Antibody changes at a strand-and-loop surface of SpoVG

The antibody fragment covered a patch of beta strands and an adjoining loop near the N-terminus of septation protein SpoVG, from an unclassified Candidatus Omnitrophota organism. All structures were predicted, and binding differences were calculated from those models, never measured.

Target: MLNFTVKRLYRFDGEGSLKAIADVAIGEEFLVKGFRVVEGKKGIFVSGPQQAGNDGKWYPTAYPLNDEIKKELEKVVMEAFGNGE

Starting antibody: VH: QVQLVQSGGEVKKPGASVKVSCKASGYDDDYYSISWVRQAPGQGLEWMGWIRNGDDGAKYAQKVQGRVSMTIDTHTSTANMELRSLRSDDTAVYYCAKYSEITDETGNTISKFVWGQGTTVTVSS VL: DVVMTQSPLSLPVTLGQPASISCRSSQSLLSNDGVTYLSWFQQRPGQSPRRLIYKVSNRDSGVPDRFSGSGSGTDFTLKISRVEAEDVGVYYCMQNLDFPWTFGGGTKVEIK

Numbering runs sequentially along each chain. Antibody residues are marked heavy or light, and the rest belong to the target. Each mutant was compared with the parent sequence, meaning the best design up to then.

The first mutant combined heavy E101F and E105V. The glutamates had made backbone hydrogen bonds to Arg11 and Lys7, respectively, and heavy Glu105 also formed a salt bridge with Lys7. Predicted affinity fell sharply. The complex could not be modelled reliably, leaving the cause unclear.

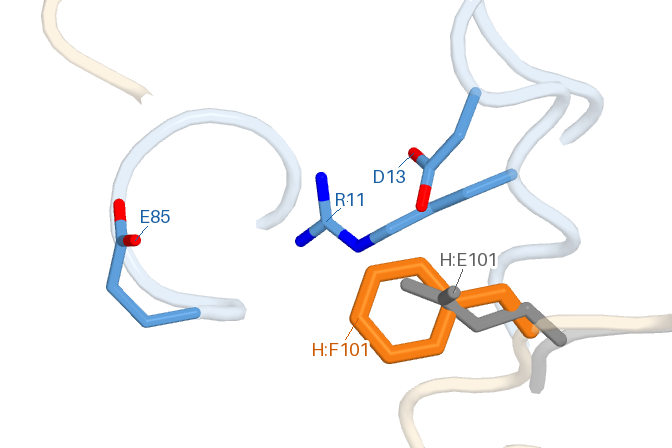
Heavy E101F near target Arg11, Asp13 and Glu85, with the old side chain gray, the new one orange and target residues blue. Throughout, dashed lines are the polar contacts of just the one model drawn; the description keeps to bonds found in a majority of the models.

Heavy A58I and Y99N replaced an alanine with no lasting contact and a tyrosine lying against Phe12 and Asp13. The result was a predicted gain, and both were kept. Heavy Ile58 stayed off the target and heavy Asn99 only grazed Glu15, but heavy Ser33 and Arg52 now bonded to Glu15. Removing the ring may have let the target loop settle closer.

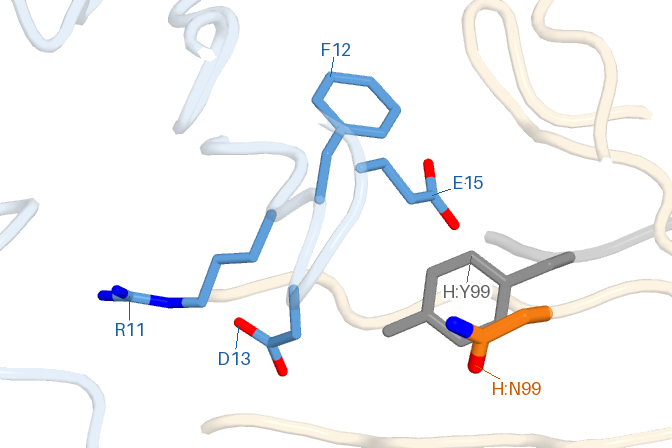
Heavy Y99N beside target Phe12, Asp13 and Glu15.

Heavy Y31R and light Y37W altered two tyrosines, the first resting on Tyr10, Phe12 and Ile21, the second on Asp13. This mutant was predicted to bind far worse. The antibody shifted, putting the arginine beside the like-charged Arg36 and the tryptophan against Lys57. Arginine was probably a poor substitute on that hydrophobic patch.

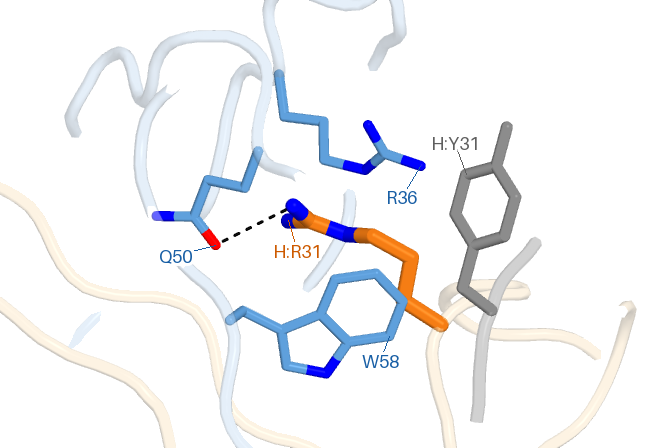
Heavy Y31R near target Arg36, Gln50 and Trp58, with the old binder overlaid on the new pose.

Next came heavy D30K, R52K and T109S with light Y37E. Heavy Asp30 had bonded to Tyr10 and Lys33, heavy Arg52 had touched Phe12, Glu15 and Leu18, heavy Thr109 had bonded to Gly84, and light Tyr37 had met Asp13. A large predicted loss followed. The antibody docked differently, with heavy Lys52 against Ala52 through Asn54. Like charges facing Lys33 and Asp13 may have disfavored the original arrangement.

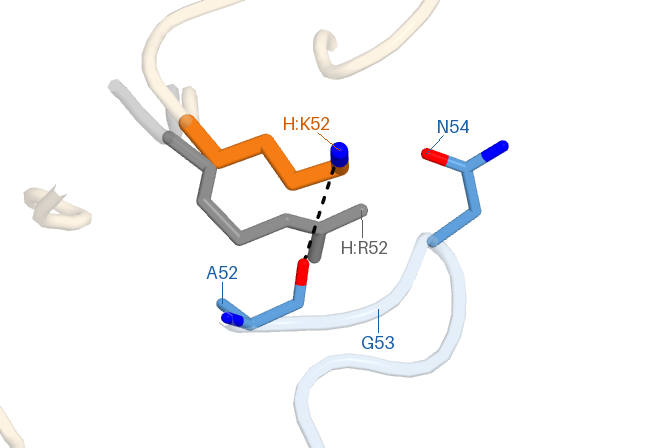
Heavy R52K near target Ala52, Gly53 and Asn54, with the old binder overlaid on the new pose.

Heavy N53T and E101I changed a noncontacting asparagine and the glutamate that bonded to Arg11's backbone while sitting near Asp13. The modelled interaction got stronger, and both entered the parent sequence. Isoleucine preserved the backbone bond and packing, while threonine made no contact. Relief of repulsion from Asp13 was a plausible reason, though neither change was tested alone.

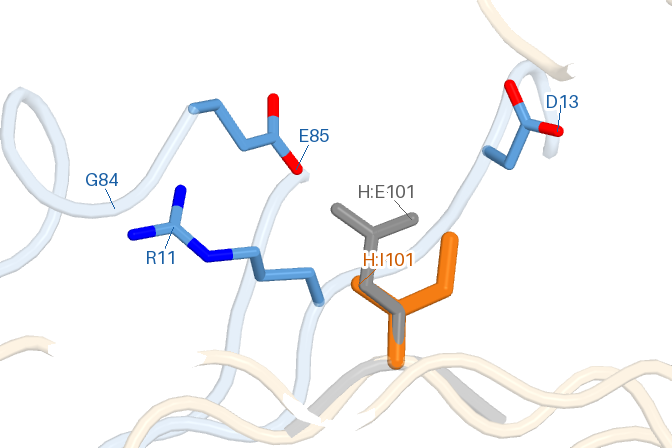
Heavy E101I among target Arg11, Asp13, Gly84 and Glu85.

Heavy G57I, S111N and F113M came with light W101Y. Of the old residues, only the tryptophan consistently touched the target, at Glu15. The set was predicted to be beneficial and was carried forward. In a shifted pose, light Tyr101 lost that contact, heavy Ile57 packed against Glu15, and heavy Asp30 and Tyr31 gained contacts with Tyr10 and Phe12, respectively. The fit may have improved, but no single change could be credited.

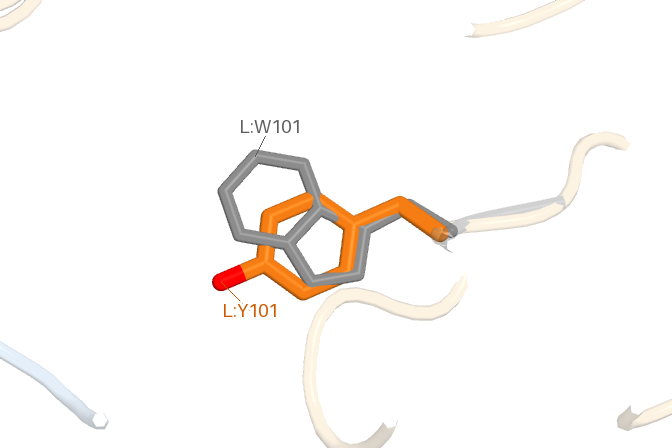
Light W101Y, with the old binder overlaid on the new pose and no target residue near enough to draw.

Another mutant carried heavy D29E, I101R and N111D plus light D33S. Heavy Ile101 had contacted Arg11 and Asp13, heavy Asp29 had brushed Tyr10, and the others lacked stable contacts. Predicted affinity was essentially unchanged, so the parent sequence stayed. Arginine retained the backbone bond and formed salt bridges with Asp13 and Glu85, perhaps offset by repulsion from Arg11.

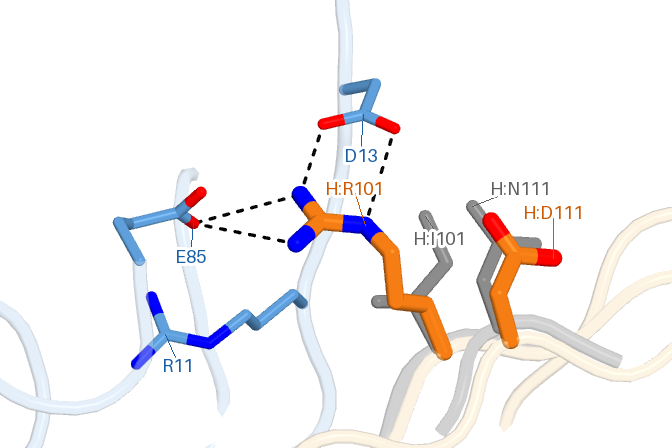
Heavy I101R and N111D, with target Arg11, Asp13 and Glu85.

Heavy T53Y and D55M replaced a threonine grazing Phe12 and an aspartate against Leu18. The modelled interaction became much weaker. Tyrosine found no partner, and although methionine reached Leu18, Ile21 and Arg36, heavy Arg52 lost its bonds to the backbone of Asp13 and Glu15. The added bulk may have disturbed its placement.

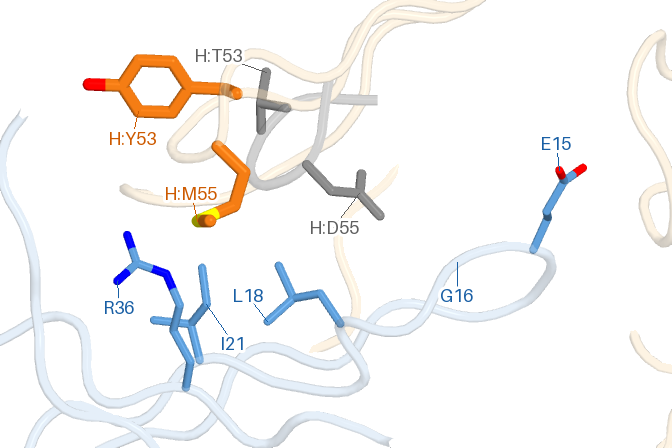
Heavy D55M and T53Y near target Glu15, Leu18, Ile21 and Arg36.

Heavy D55N, I101P and D104V were joined by light F99L. The old residues had touched, in order, Leu18, Arg11 and Asp13, Lys7 (faintly), and Glu15. The combination was predicted to be highly deleterious, and no dependable pose emerged. Proline, lacking a backbone NH, was one suspect, since it could have disrupted pairing with Arg11.

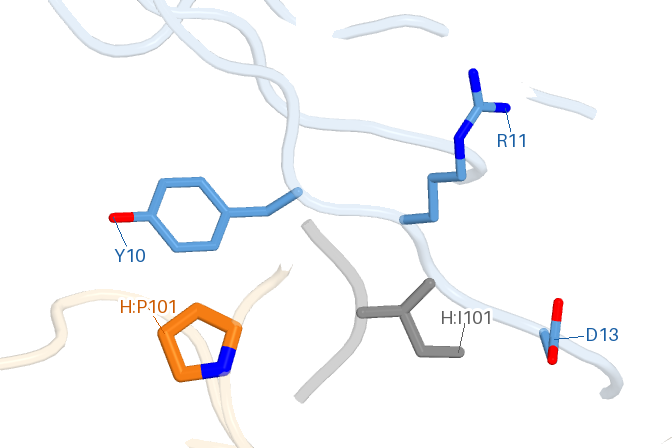
Heavy I101P near target Tyr10, Arg11 and Asp13, with the mutant overlaid on the earlier pose.

Heavy D30L, I101R and E105D, with light Y37N, changed residues contacting Tyr10 and Lys33, Arg11 and Asp13, Lys7, and Asp13, respectively. Predicted affinity fell. Heavy Asp105 kept its bonds to Lys7 and heavy Arg101 behaved as before, but heavy Leu30 and light Asn37 lost touch with the target, which probably explained the decline.

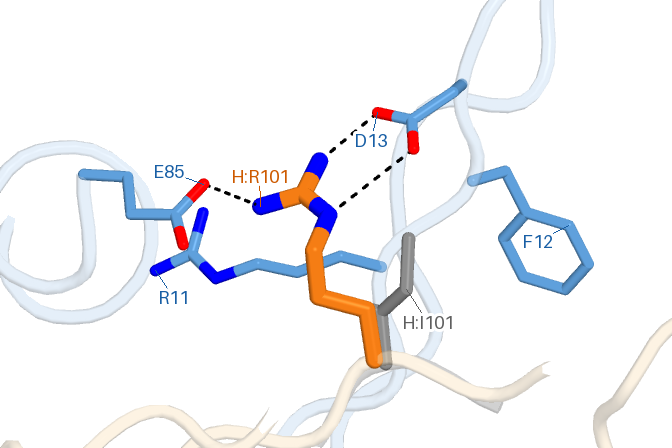
Heavy I101R with target Arg11, Phe12, Asp13 and Glu85.

Heavy Y31R, R52W and I101R were combined with light Y37F. Heavy Tyr31 had covered the hydrophobic patch, heavy Arg52 had held the loop backbone, heavy Ile101 had paired with Arg11, and light Tyr37 had met Asp13. The predicted loss was large. As the pose shifted, tryptophan took over the patch, heavy Arg31 sat between Asp23 and Lys33, and heavy Asp30 left Tyr10. The other two positions kept their partners, so the changes at heavy 31 and 52 looked the likelier causes.

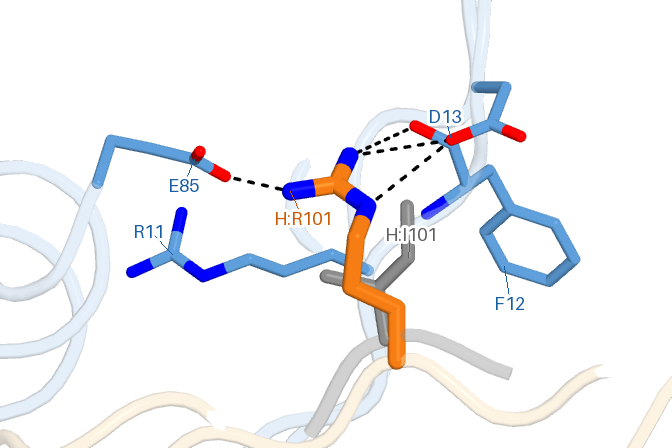
Heavy I101R alongside target Arg11, Phe12, Asp13 and Glu85.

Heavy I101V and T103P altered residues that hydrogen bonded to the backbone of Arg11 and Leu9. This pair was predicted to bind much worse. Both backbone bonds vanished and the antibody slid, leaving only packing along Arg8 through Phe12. Proline probably broke the strand-like pairing.

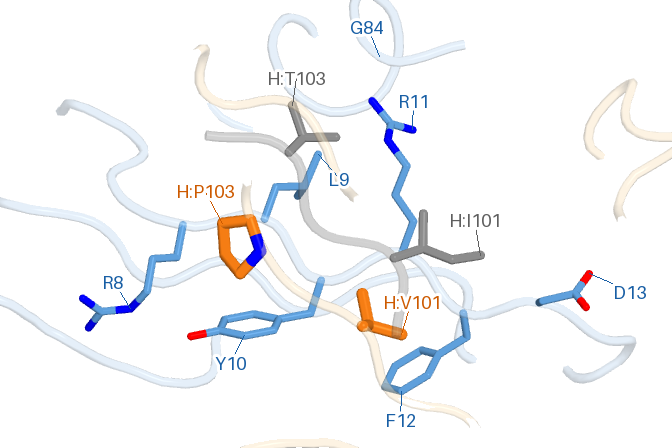
Heavy I101V and T103P along target Arg8 through Asp13.

Heavy T53P, I57A, I101R and T106S replaced residues that had, in turn, brushed Phe12, packed against Glu15, paired with Arg11 and made no contact. Predicted affinity dropped steeply. Heavy Arg101 made its usual salt bridges, but heavy Ala57 no longer reached Glu15, heavy Lys59 lost its salt bridge there, and heavy Arg52 released the loop backbone. Proline or alanine may have unsettled CDR-H2.

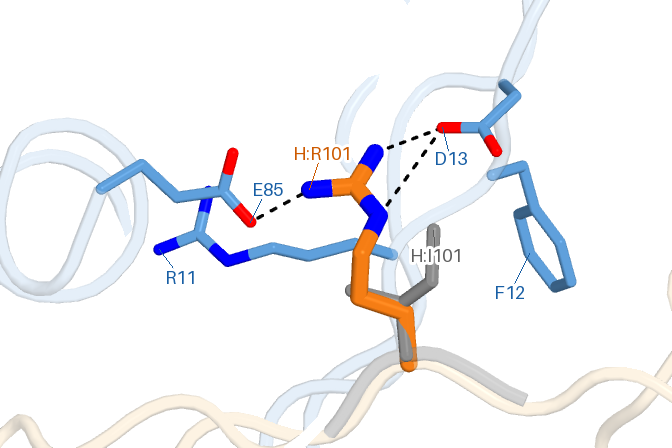
Heavy I101R facing target Arg11, Phe12, Asp13 and Glu85.

Heavy D28A and D55I removed two aspartates, the first without a stable partner and the second against Leu18. The modelled interaction weakened greatly. Isoleucine touched Leu18 and Arg36, while heavy Tyr31 lost Phe12 and heavy Lys59 lost its Glu15 salt bridge. An acid may have suited the neighborhood of Arg36, though the contacts did not establish this.

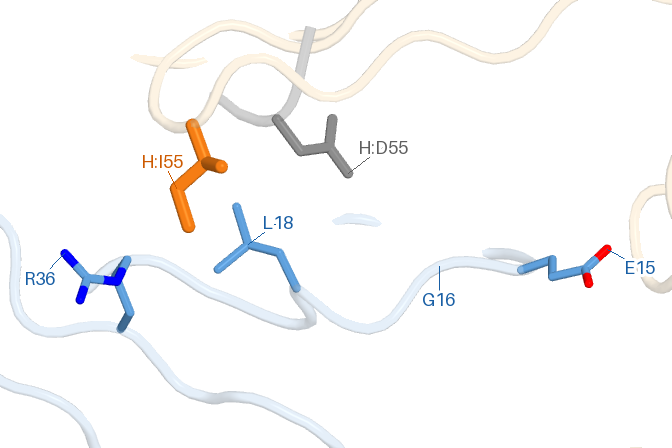
Heavy D55I near target Glu15, Leu18 and Arg36.

Heavy D29E and light N32S changed a residue skimming Tyr10 and one with no regular contact. They were predicted to be neutral and were not adopted. Contacts stayed the same, consistent with peripheral positions.

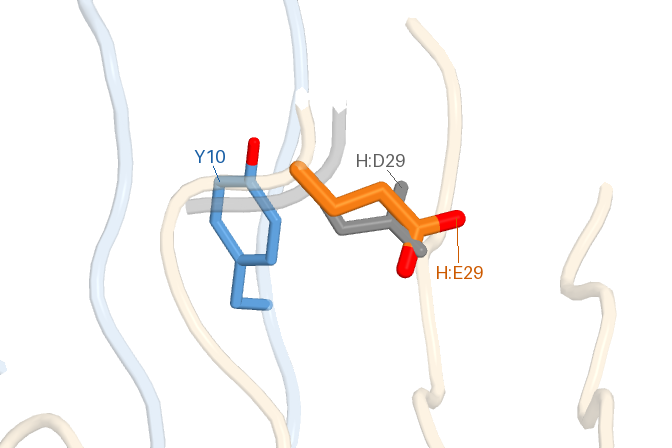
Heavy D29E beside target Tyr10.

Heavy D28S and T103V replaced a noncontacting aspartate and the threonine bonded to Leu9's backbone and to Arg11. A predicted loss resulted. Valine kept the Leu9 bond but had no hydroxyl for Arg11, and the bonds from heavy Asp30 to Tyr10 and heavy Glu105 to Lys7's backbone disappeared. The hydroxyl may have mattered, although heavy Asp28 was also missing from another mutant predicted to bind worse.

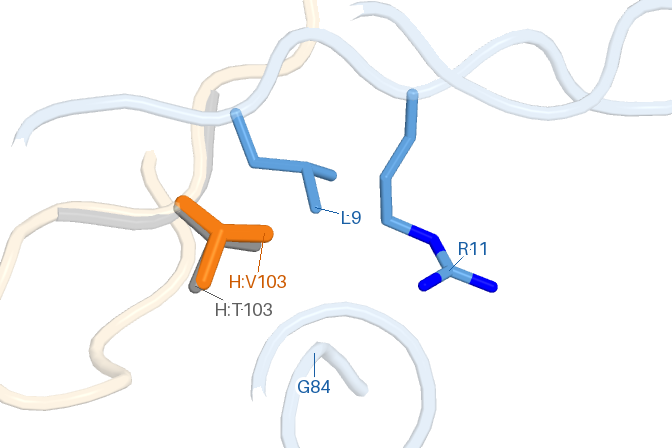
Heavy T103V among target Leu9, Arg11 and Gly84.

The best design was the sixth mutant, carrying heavy N53T, G57I, A58I, Y99N, E101I, S111N and F113M with light W101Y. It was predicted to bind far better than the start, with a confidently modelled interface.

Final antibody: VH: QVQLVQSGGEVKKPGASVKVSCKASGYDDDYYSISWVRQAPGQGLEWMGWIRTGDDIIKYAQKVQGRVSMTIDTHTSTANMELRSLRSDDTAVYYCAKNSIITDETGNTINKMVWGQGTTVTVSS VL: DVVMTQSPLSLPVTLGQPASISCRSSQSLLSNDGVTYLSWFQQRPGQSPRRLIYKVSNRDSGVPDRFSGSGSGTDFTLKISRVEAEDVGVYYCMQNLDFPYTFGGGTKVEIK

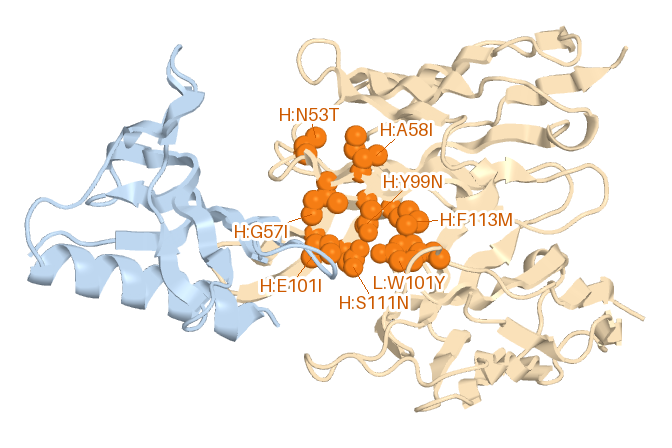
The final complex, with the target pale blue, the binder pale orange and changed side chains as orange spheres.

Overall, the predictions favored a CDR-H3 whose backbone paired with Lys7, Leu9 and Arg11, with isoleucine at heavy 101 (arginine seemed tolerable), threonine at heavy 103 and an acid at heavy 105. They favored an aromatic at heavy 31 over Tyr10, Phe12 and Ile21, aspartates at heavy 30 and 55, and tyrosine at light 37. The acidic target loop was best served by heavy Arg52 holding its backbone, heavy Ile57 and light Phe99 packing on Glu15, and heavy Lys59 and light Lys55 pairing with Glu15 and Asp13. These preferences were inferred from combined changes, as were the things to avoid: proline in the pairing strand, arginine at heavy 31, hydrophobic residues at heavy 55, and anything that dislodged heavy Arg52.